An antibody Fv against an Actinomycetota helix-turn-helix protein

The starting design is an antibody Fv that sits across a helix of its target, a helix-turn-helix protein from Actinomycetota, mainly through its heavy-chain loops. Structures and binding outcomes alike are in silico predictions, not measurements.

Target: MDSSSSVSIGLRIASMRGFRRLTQEQLGGMVGVTKQTVSGWEHGKRTPDSDMLAKICRALDCSADYIIGLSDTPNGHFAGRA

Starting design: VH: QVQLQESGPGLVKPSETLSLTCTVSGGSISSFTQSWGWIRQPPGKGLEWIGSIIFIGTTNYNPSLKSRVTISVDTSKNQFSLKMNSMTAADTAVYYCARIGLIRVRIGDDLSTGAFFYWGQGTLVTVSS VL: QSALTQPPSVSGAPGQRVAISCTGSSANFGGGIIVHWYQQLPRTAPKLLIYGNNNRPSGVPDRFSGSQSGTSASLVITGLQPEDEADYFCQSFDSRGVADVFGTGTKVTVL

Predicted starting complex, target first:
Amino acid sequence: MDSSSSVSIGLRIASMRGFRRLTQEQLGGMVGVTKQTVSGWEHGKRTPDSDMLAKICRALDCSADYIIGLSDTPNGHFAGRA
Amino acid sequence: QVQLQESGPGLVKPSETLSLTCTVSGGSISSFTQSWGWIRQPPGKGLEWIGSIIFIGTTNYNPSLKSRVTISVDTSKNQFSLKMNSMTAADTAVYYCARIGLIRVRIGDDLSTGAFFYWGQGTLVTVSS
Amino acid sequence: QSALTQPPSVSGAPGQRVAISCTGSSANFGGGIIVHWYQQLPRTAPKLLIYGNNNRPSGVPDRFSGSQSGTSASLVITGLQPEDEADYFCQSFDSRGVADVFGTGTKVTVL
């Protein structure tokens, strides 16, 4: 597992947002925060709490394992996948 | 230096399924800052993006093709693949695989966009009886 | 329309300057287009020429440059060479269609 800092989570948010071709303002709107808050996450200046991480993962249609660095392999061994 | 190579049949009968594989060498497919894409070009015509994938299996598809396209990844073989169902003569084209890098001009409101940094040589797929 | 519009062809003599436009709609490309450019020599795969408006990958001569204003972008070739005869495509993201899109393509002919 990557010993993730706020910077690593932020880079993964930015990477998945880029893959989905969303602006920071669009992602912020989807999860109920400002563009500045999304920028703070992506620069590693702030870390979303667990409730916000769930919203982010639903908005980006990706697993929390990816965002928090547990899935550097395909289909991480996180229980609950169906 | 990353290299990509398409492989698969050059001839597909109408209504059948195209299956292509892209083998990546000189770099790992498992990267959270890269994605992998399929593009096609009918003879004498322009380029059409088909879809993209990241190594964990998450995909984006061209809405006009989405109903019949599946892109998948096999990280153990450093490969990603394209399936396209219900092929017709209109699907005759050169099919390219490519590595997509994310481009951010600014972190703020910049829309993250992808550029196709490395392309395979392409494989011609003809749909004919 | 989700397409990026380019002139079908441009031409110039060796040493001249040519420019290729790439135009999207404001509805599809928002408050500014970010454009990448590809050169496709005959019977070859496209090659990335310019990315993120005006960045050149290693190995691309400095006679190639790009610019952007509003929903329009331009590729400029100065000191036109015979080997520059190719098809040129712009590419961006169409937010309305939620798709990566290529321009209609421009054939450059060196006279």

Numbering is sequential along each chain. CDR-H2 gathers around target Phe19 and reaches Arg20, Tyr66 and Asp72. Heavy-chain Phe32 lies against target Leu11, Arg12 and Tyr66, while CDR-H3 meets target Ser15, Gly18 and His43, and CDR-L3 engages target Arg21. Each candidate is compared with its parent, the best design so far.

1. Heavy-chain N60F + light-chain D100W is predicted to harm binding. Heavy-chain Asn60 hydrogen-bonds to target Arg20 and the Phe19 backbone, and light-chain Asp100 pairs with target Arg21. Aromatic replacements probably forfeit these polar links, though the candidate cannot be placed reliably.

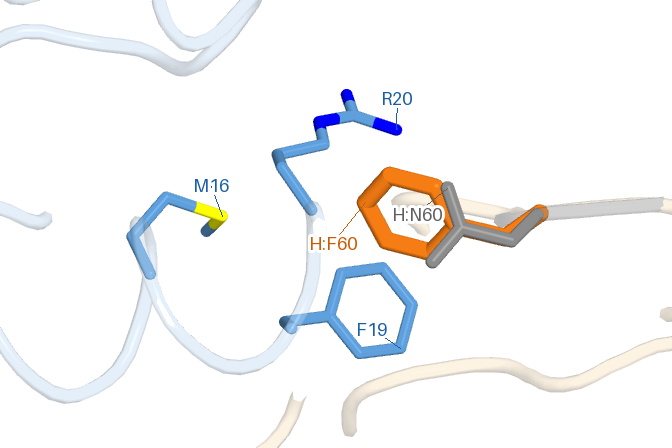
Heavy-chain N60F overlaid on the parent's pose, with the old side chain gray, the new one orange, and target Met16, Phe19 and Arg20 blue. Dashes in these pictures mark polar contacts in a single prediction; the discussion ignores those that don't recur across predictions.

2. With heavy-chain I54V + F55N + S112T and light-chain F93M, the Fv should bind less avidly than the parent. The original residues touch target Met16/Phe19, Tyr66/Asp72, Gly18 and Arg21, respectively. The new pose is uncertain, but losing two rings and shortening an isoleucine plausibly thins the packing.

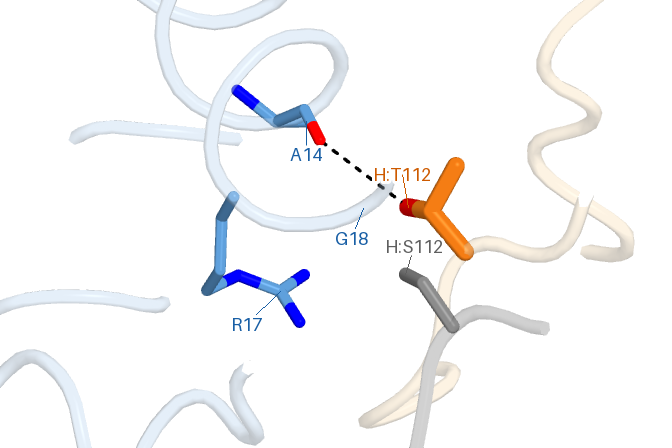
Heavy-chain S112T beside target Ala14, Arg17 and Gly18.

3. The set heavy-chain T33Q + I53W + L111A with light-chain F93Q underperforms the parent in prediction. Of the replaced residues, only light-chain Phe93 makes substantial contact, against target Arg21. Losing that ring may matter, but no dependable pose separates the swaps.

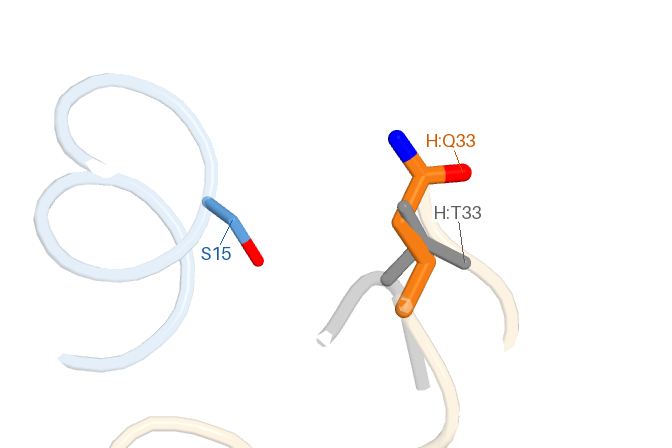
Heavy-chain T33Q overlaid on the parent's pose near target Ser15.

4. The model estimates that heavy-chain T58S + N60S + S112L + G114W leaves binding about unchanged, and the parent stays. The old residues lie along target Gly18 to Arg21. With the new pose unresolved, the contacts do not explain why replacing even heavy-chain Asn60 is tolerated.

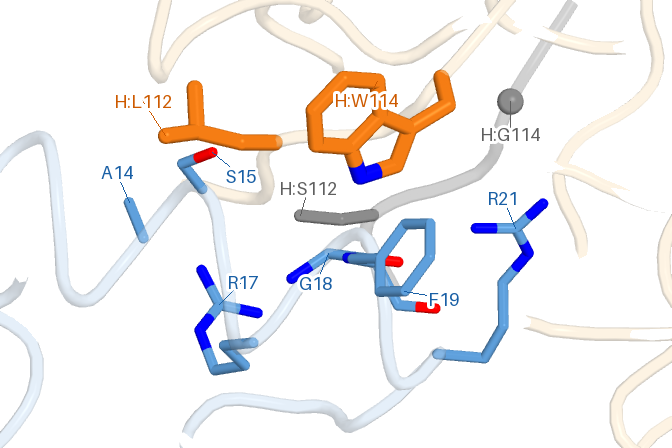
Heavy-chain S112L + G114W with target Ser15, Gly18, Phe19 and Arg21.

5. Carrying heavy-chain F32L + D109T, the Fv is impaired in predicted binding. Heavy-chain Phe32 rests on target Leu11, Arg12 and Tyr66, whereas heavy-chain Asp109 only grazes target Gln24. Without a trustworthy pose, the cause remains open.

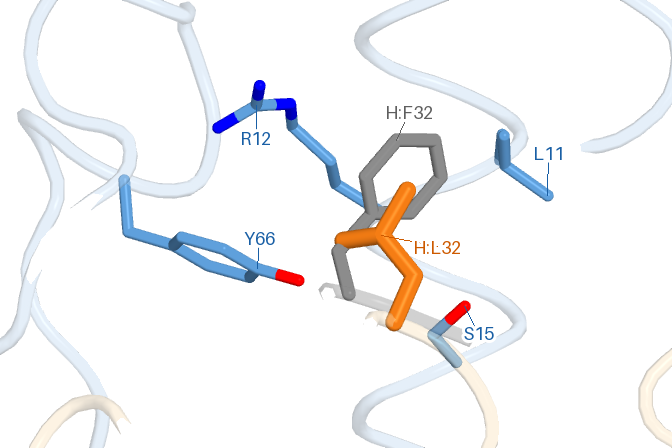
Heavy-chain F32L among target Leu11, Arg12, Ser15 and Tyr66.

6. The candidate with heavy-chain I54L + light-chain V98R is modelled as a far better binder and becomes the parent. Heavy-chain Leu54 still contacts target Met16 and Phe19. Light-chain Arg98 approaches target Arg20, a like-charge encounter that hardly explains the gain. The pose also shifts, adding contacts with target Val7 and Ala14 while heavy-chain Phe55 disengages, so the benefit may lie in the overall seating.

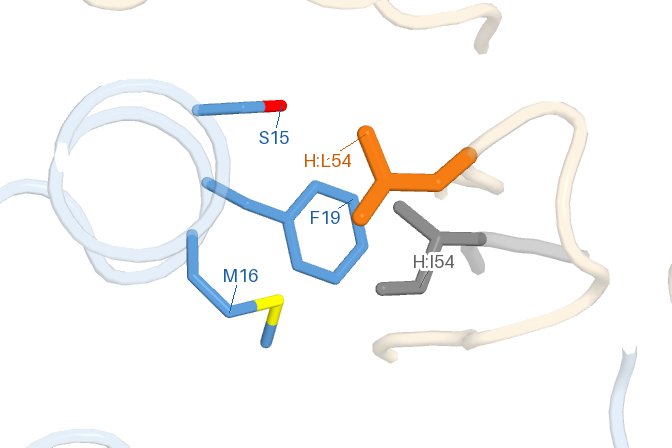
Heavy-chain I54L beside target Ser15, Met16 and Phe19.

7. Heavy-chain F32Q + L54K + G114D with light-chain G31L is very harmful to predicted binding. No clear pose emerges, but polar side chains probably suit the greasy surface of target Leu11, Met16 and Phe19 poorly. The backbone hydrogen bond from light-chain Gly31 to target Gln26 may also suffer.

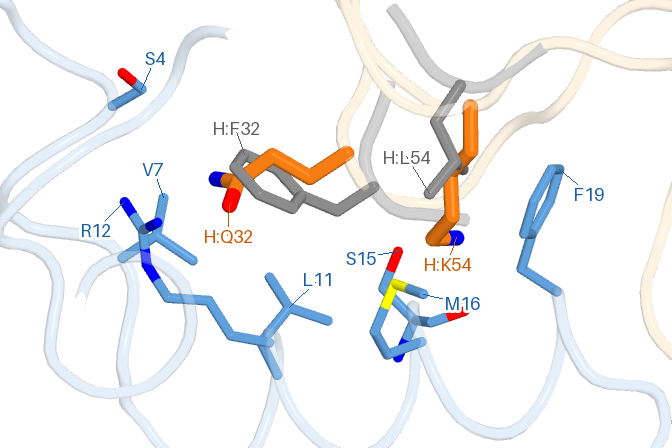
Heavy-chain F32Q + L54K overlaid on the parent's pose near target Leu11, Arg12, Met16 and Phe19.

8. With heavy-chain S30I + F32V + S35A and light-chain D100E, the Fv should bind more avidly, and all four swaps carry forward. Heavy-chain Val32 keeps target Leu11, Arg12 and the backbone hydrogen bond to Ser15, but releases Val7 and Tyr66. As the pose shifts, heavy-chain Phe55 regains target Tyr66 and Asp72, perhaps compensating. Heavy-chain Ala35 retains target Phe19, light-chain Glu100 preserves the salt bridge to target Arg21, and heavy-chain Ile30 makes no lasting contact.

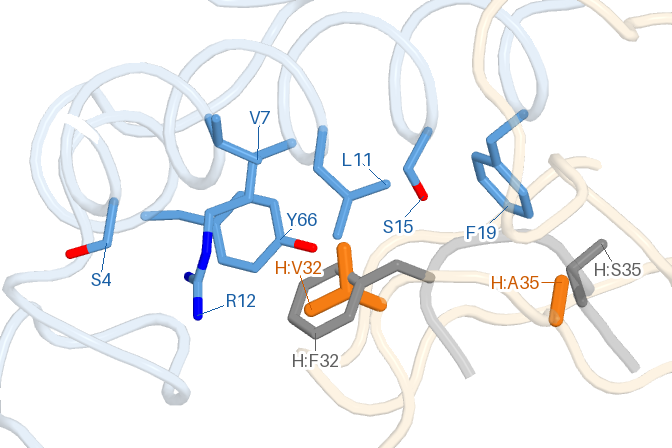
Heavy-chain F32V + S35A with target Leu11, Arg12, Ser15, Phe19 and Tyr66.

9. The set heavy-chain L54I + I107L + T113F with light-chain R98V roughly matches the parent in prediction and is not kept. Heavy-chain residue 107 leaves target Leu11, Glu42 and His43, and light-chain residue 98 loses a hydrogen bond the parent makes to the target Arg20 backbone. Heavy-chain Phe113 lies on target Ser15 and Phe19 instead of Gly18 and Arg21, possibly offsetting those losses.

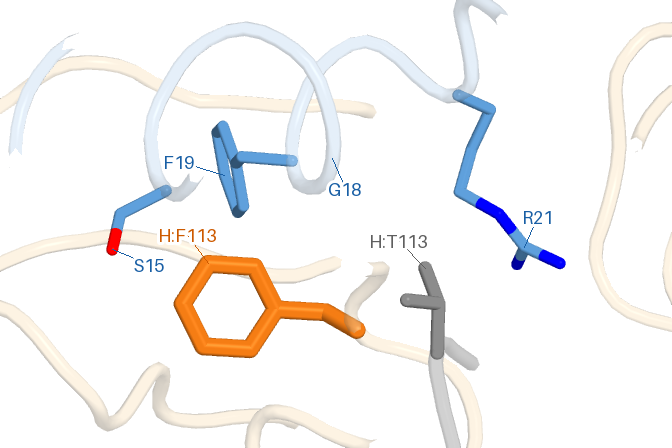
Heavy-chain T113F beside target Ser15, Gly18, Phe19 and Arg21.

10. The model estimates that heavy-chain I56V + T59Y sharply diminishes binding. Heavy-chain Ile56 leans on target Tyr66, and heavy-chain Thr59 skims target Phe19 and Arg20. Lost packing or crowding could be responsible, but the new placement is uncertain.

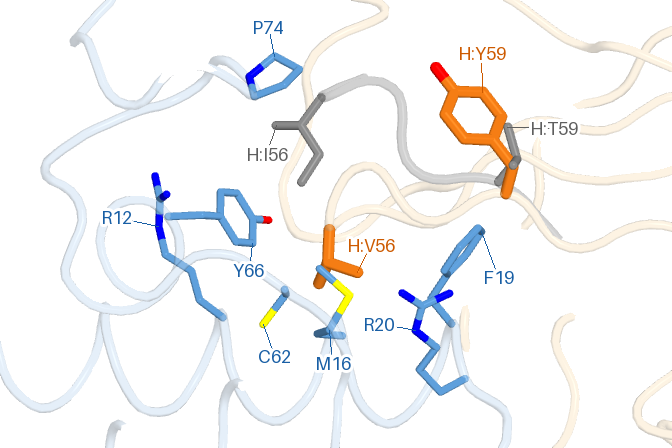
Heavy-chain I56V + T59Y overlaid on the parent's pose near target Phe19, Arg20 and Tyr66.

11. Carrying heavy-chain D110T + light-chain R98M, the Fv is severely impaired in predicted binding. Threonine gives up the aspartate's salt bridge to target Arg17, and methionine loses the arginine's hydrogen bond to the target Arg20 backbone. Since candidate 9 tolerates losing the latter, I suspect the salt bridge, though neither swap is isolated.

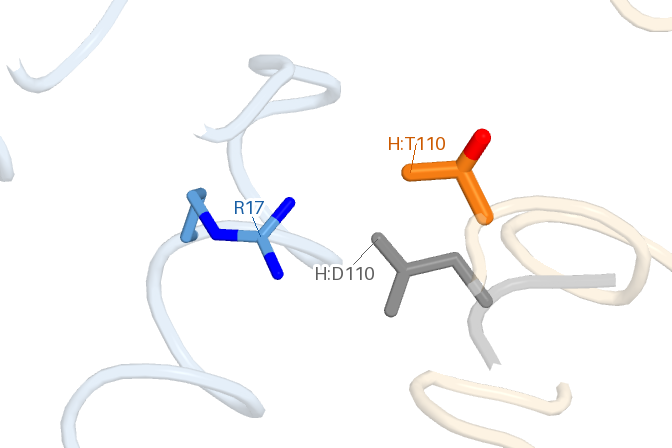
Heavy-chain D110T beside target Arg17.

12. The heavy-chain S52D + L102N candidate is modelled as about as good a binder as the parent, which stays. The aspartate keeps target Phe19 and adds a salt bridge to Arg21, while the asparagine abandons leucine's contacts with target Ser15 and Phe19. Gain and loss may cancel.

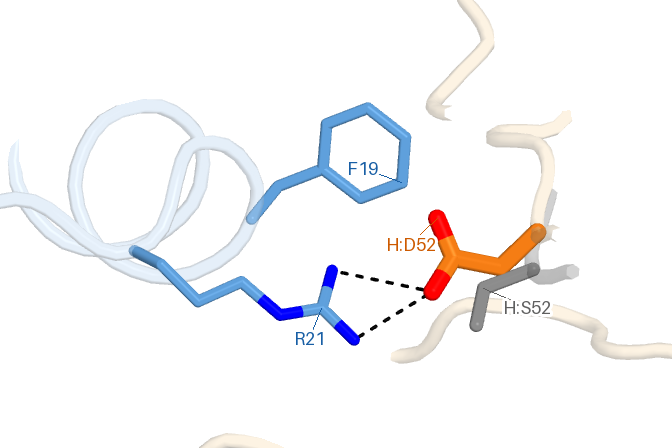
Heavy-chain S52D with target Phe19 and Arg21.

13. Heavy-chain L54P + light-chain F93E is predicted to be very harmful. The leucine covers target Met16 and Phe19, and the phenylalanine lies against target Arg21. Proline may distort CDR-H2, and glutamate may be a poor substitute for a ring despite its complementary charge, but there is no reliable pose to check.

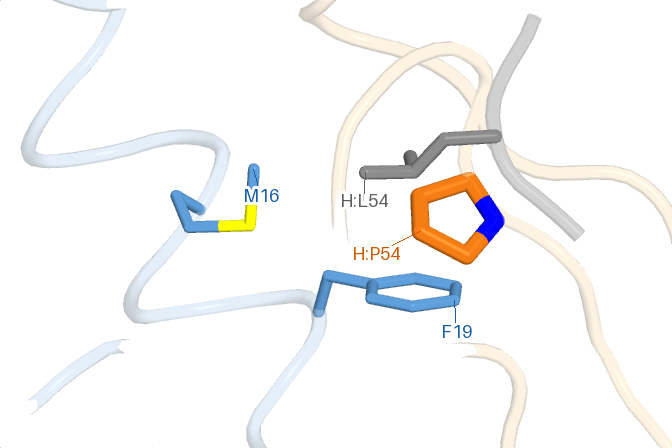
Heavy-chain L54P overlaid on the parent's pose near target Met16 and Phe19.

14. With heavy-chain I56G + I107V, the Fv should bind far less avidly. Glycine loses target Tyr66, as does neighbouring heavy-chain Phe55. Valine merely brushes target Gln24 and His43, where isoleucine holds Leu11, Glu42 and His43. Trimming both side chains seems to loosen two patches at once.

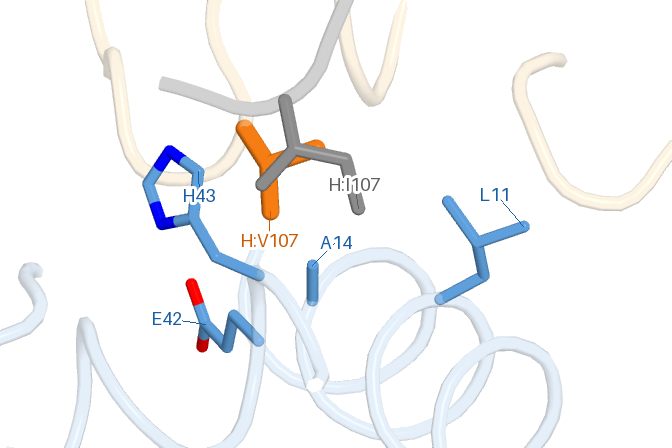
Heavy-chain I107V among target Leu11, Ala14, Glu42 and His43.

15. The pair heavy-chain L54A + I107L falls far below the parent in prediction. Alanine keeps target Phe19 but no longer reaches Met16. The new leucine retains the backbone hydrogen bond to target His43 but stops packing against it. CDR-H3 also loses contacts at target Ser15 and Arg21, suggesting that the disturbance spreads.

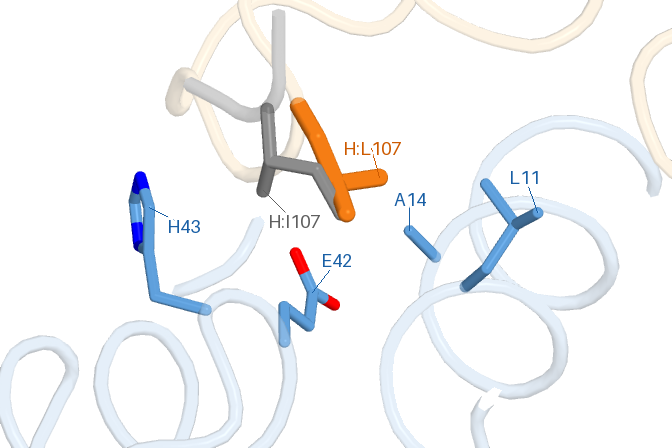
Heavy-chain I107L among target Leu11, Ala14, Glu42 and His43.

16. The model estimates that heavy-chain T59L + light-chain R98N greatly diminishes binding. Both original residues border target Arg20. Asparagine may be too short to reach its backbone as arginine does, and leucine may crowd the site, although the pose is too uncertain to tell.

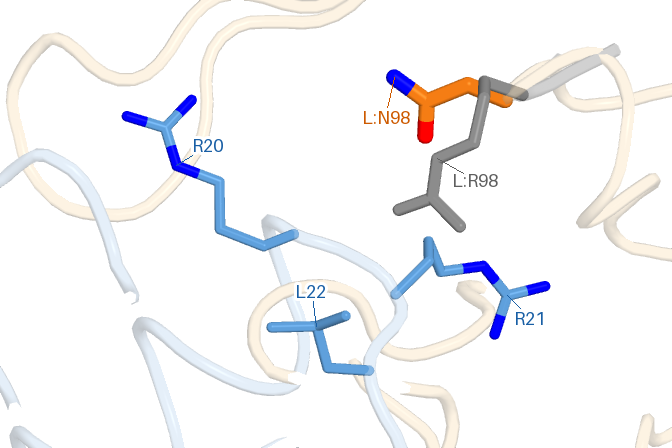
Light-chain R98N overlaid on the parent's pose near target Arg20, Arg21 and Leu22.

17. Carrying heavy-chain L54I + F55Y, the Fv is improved in predicted binding, and both swaps are kept. Isoleucine retains target Met16 and Phe19. Tyrosine preserves the ring's contacts with target Tyr66 and Asp72 and adds a hydrogen bond to Asp72. That bond is an attractive explanation, but the swaps come together, and heavy-chain Val32 also gains target Val7.

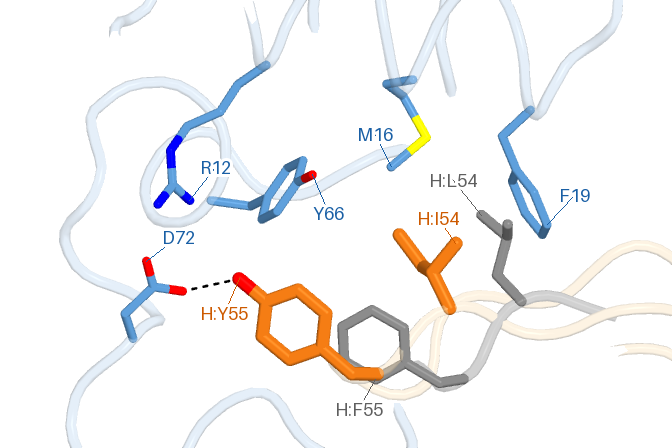
Heavy-chain L54I + F55Y with target Met16, Phe19, Tyr66 and Asp72.

Candidate 17 is the best overall, with a confidently modelled interface and far better predicted binding than the start. It carries heavy-chain S30I + F32V + S35A + F55Y and light-chain V98R + D100E.

Final design: VH: QVQLQESGPGLVKPSETLSLTCTVSGGSIISVTQAWGWIRQPPGKGLEWIGSIIYIGTTNYNPSLKSRVTISVDTSKNQFSLKMNSMTAADTAVYYCARIGLIRVRIGDDLSTGAFFYWGQGTLVTVSS VL: QSALTQPPSVSGAPGQRVAISCTGSSANFGGGIIVHWYQQLPRTAPKLLIYGNNNRPSGVPDRFSGSQSGTSASLVITGLQPEDEADYFCQSFDSRGRAEVFGTGTKVTVL

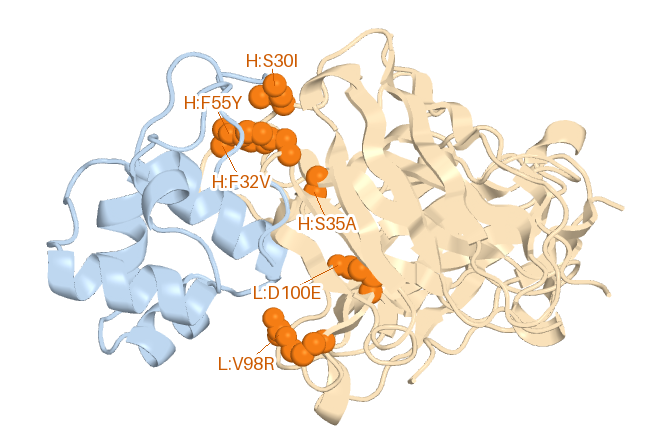
The final complex, with the target pale blue, the binder pale orange and side chains that differ from the start as orange spheres.

The predictions favor a hydrophobic centre with polar partners around it. On the heavy chain, that means isoleucine or leucine at 54 over target Met16 and Phe19, tyrosine at 55 and isoleucine at 56 by target Tyr66 and Asp72, and isoleucine at 107 against target Leu11 and Glu42. Valine suffices at heavy-chain 32, at least alongside its companion swaps.

Around that centre, they favor acids facing the target's arginines: heavy-chain Asp110 for target Arg17, and light-chain Glu100, beside the light-chain Phe93 ring, for target Arg21. Light-chain Arg98 and heavy-chain Asn60 hydrogen-bond to the target backbone, though each is replaceable in some combinations. Because every candidate combines swaps, the cautions are inferences: avoid shrinking heavy-chain 54 or 56, putting charge or proline at 54, enlarging heavy-chain 59, or removing a salt bridge without supplying another contact.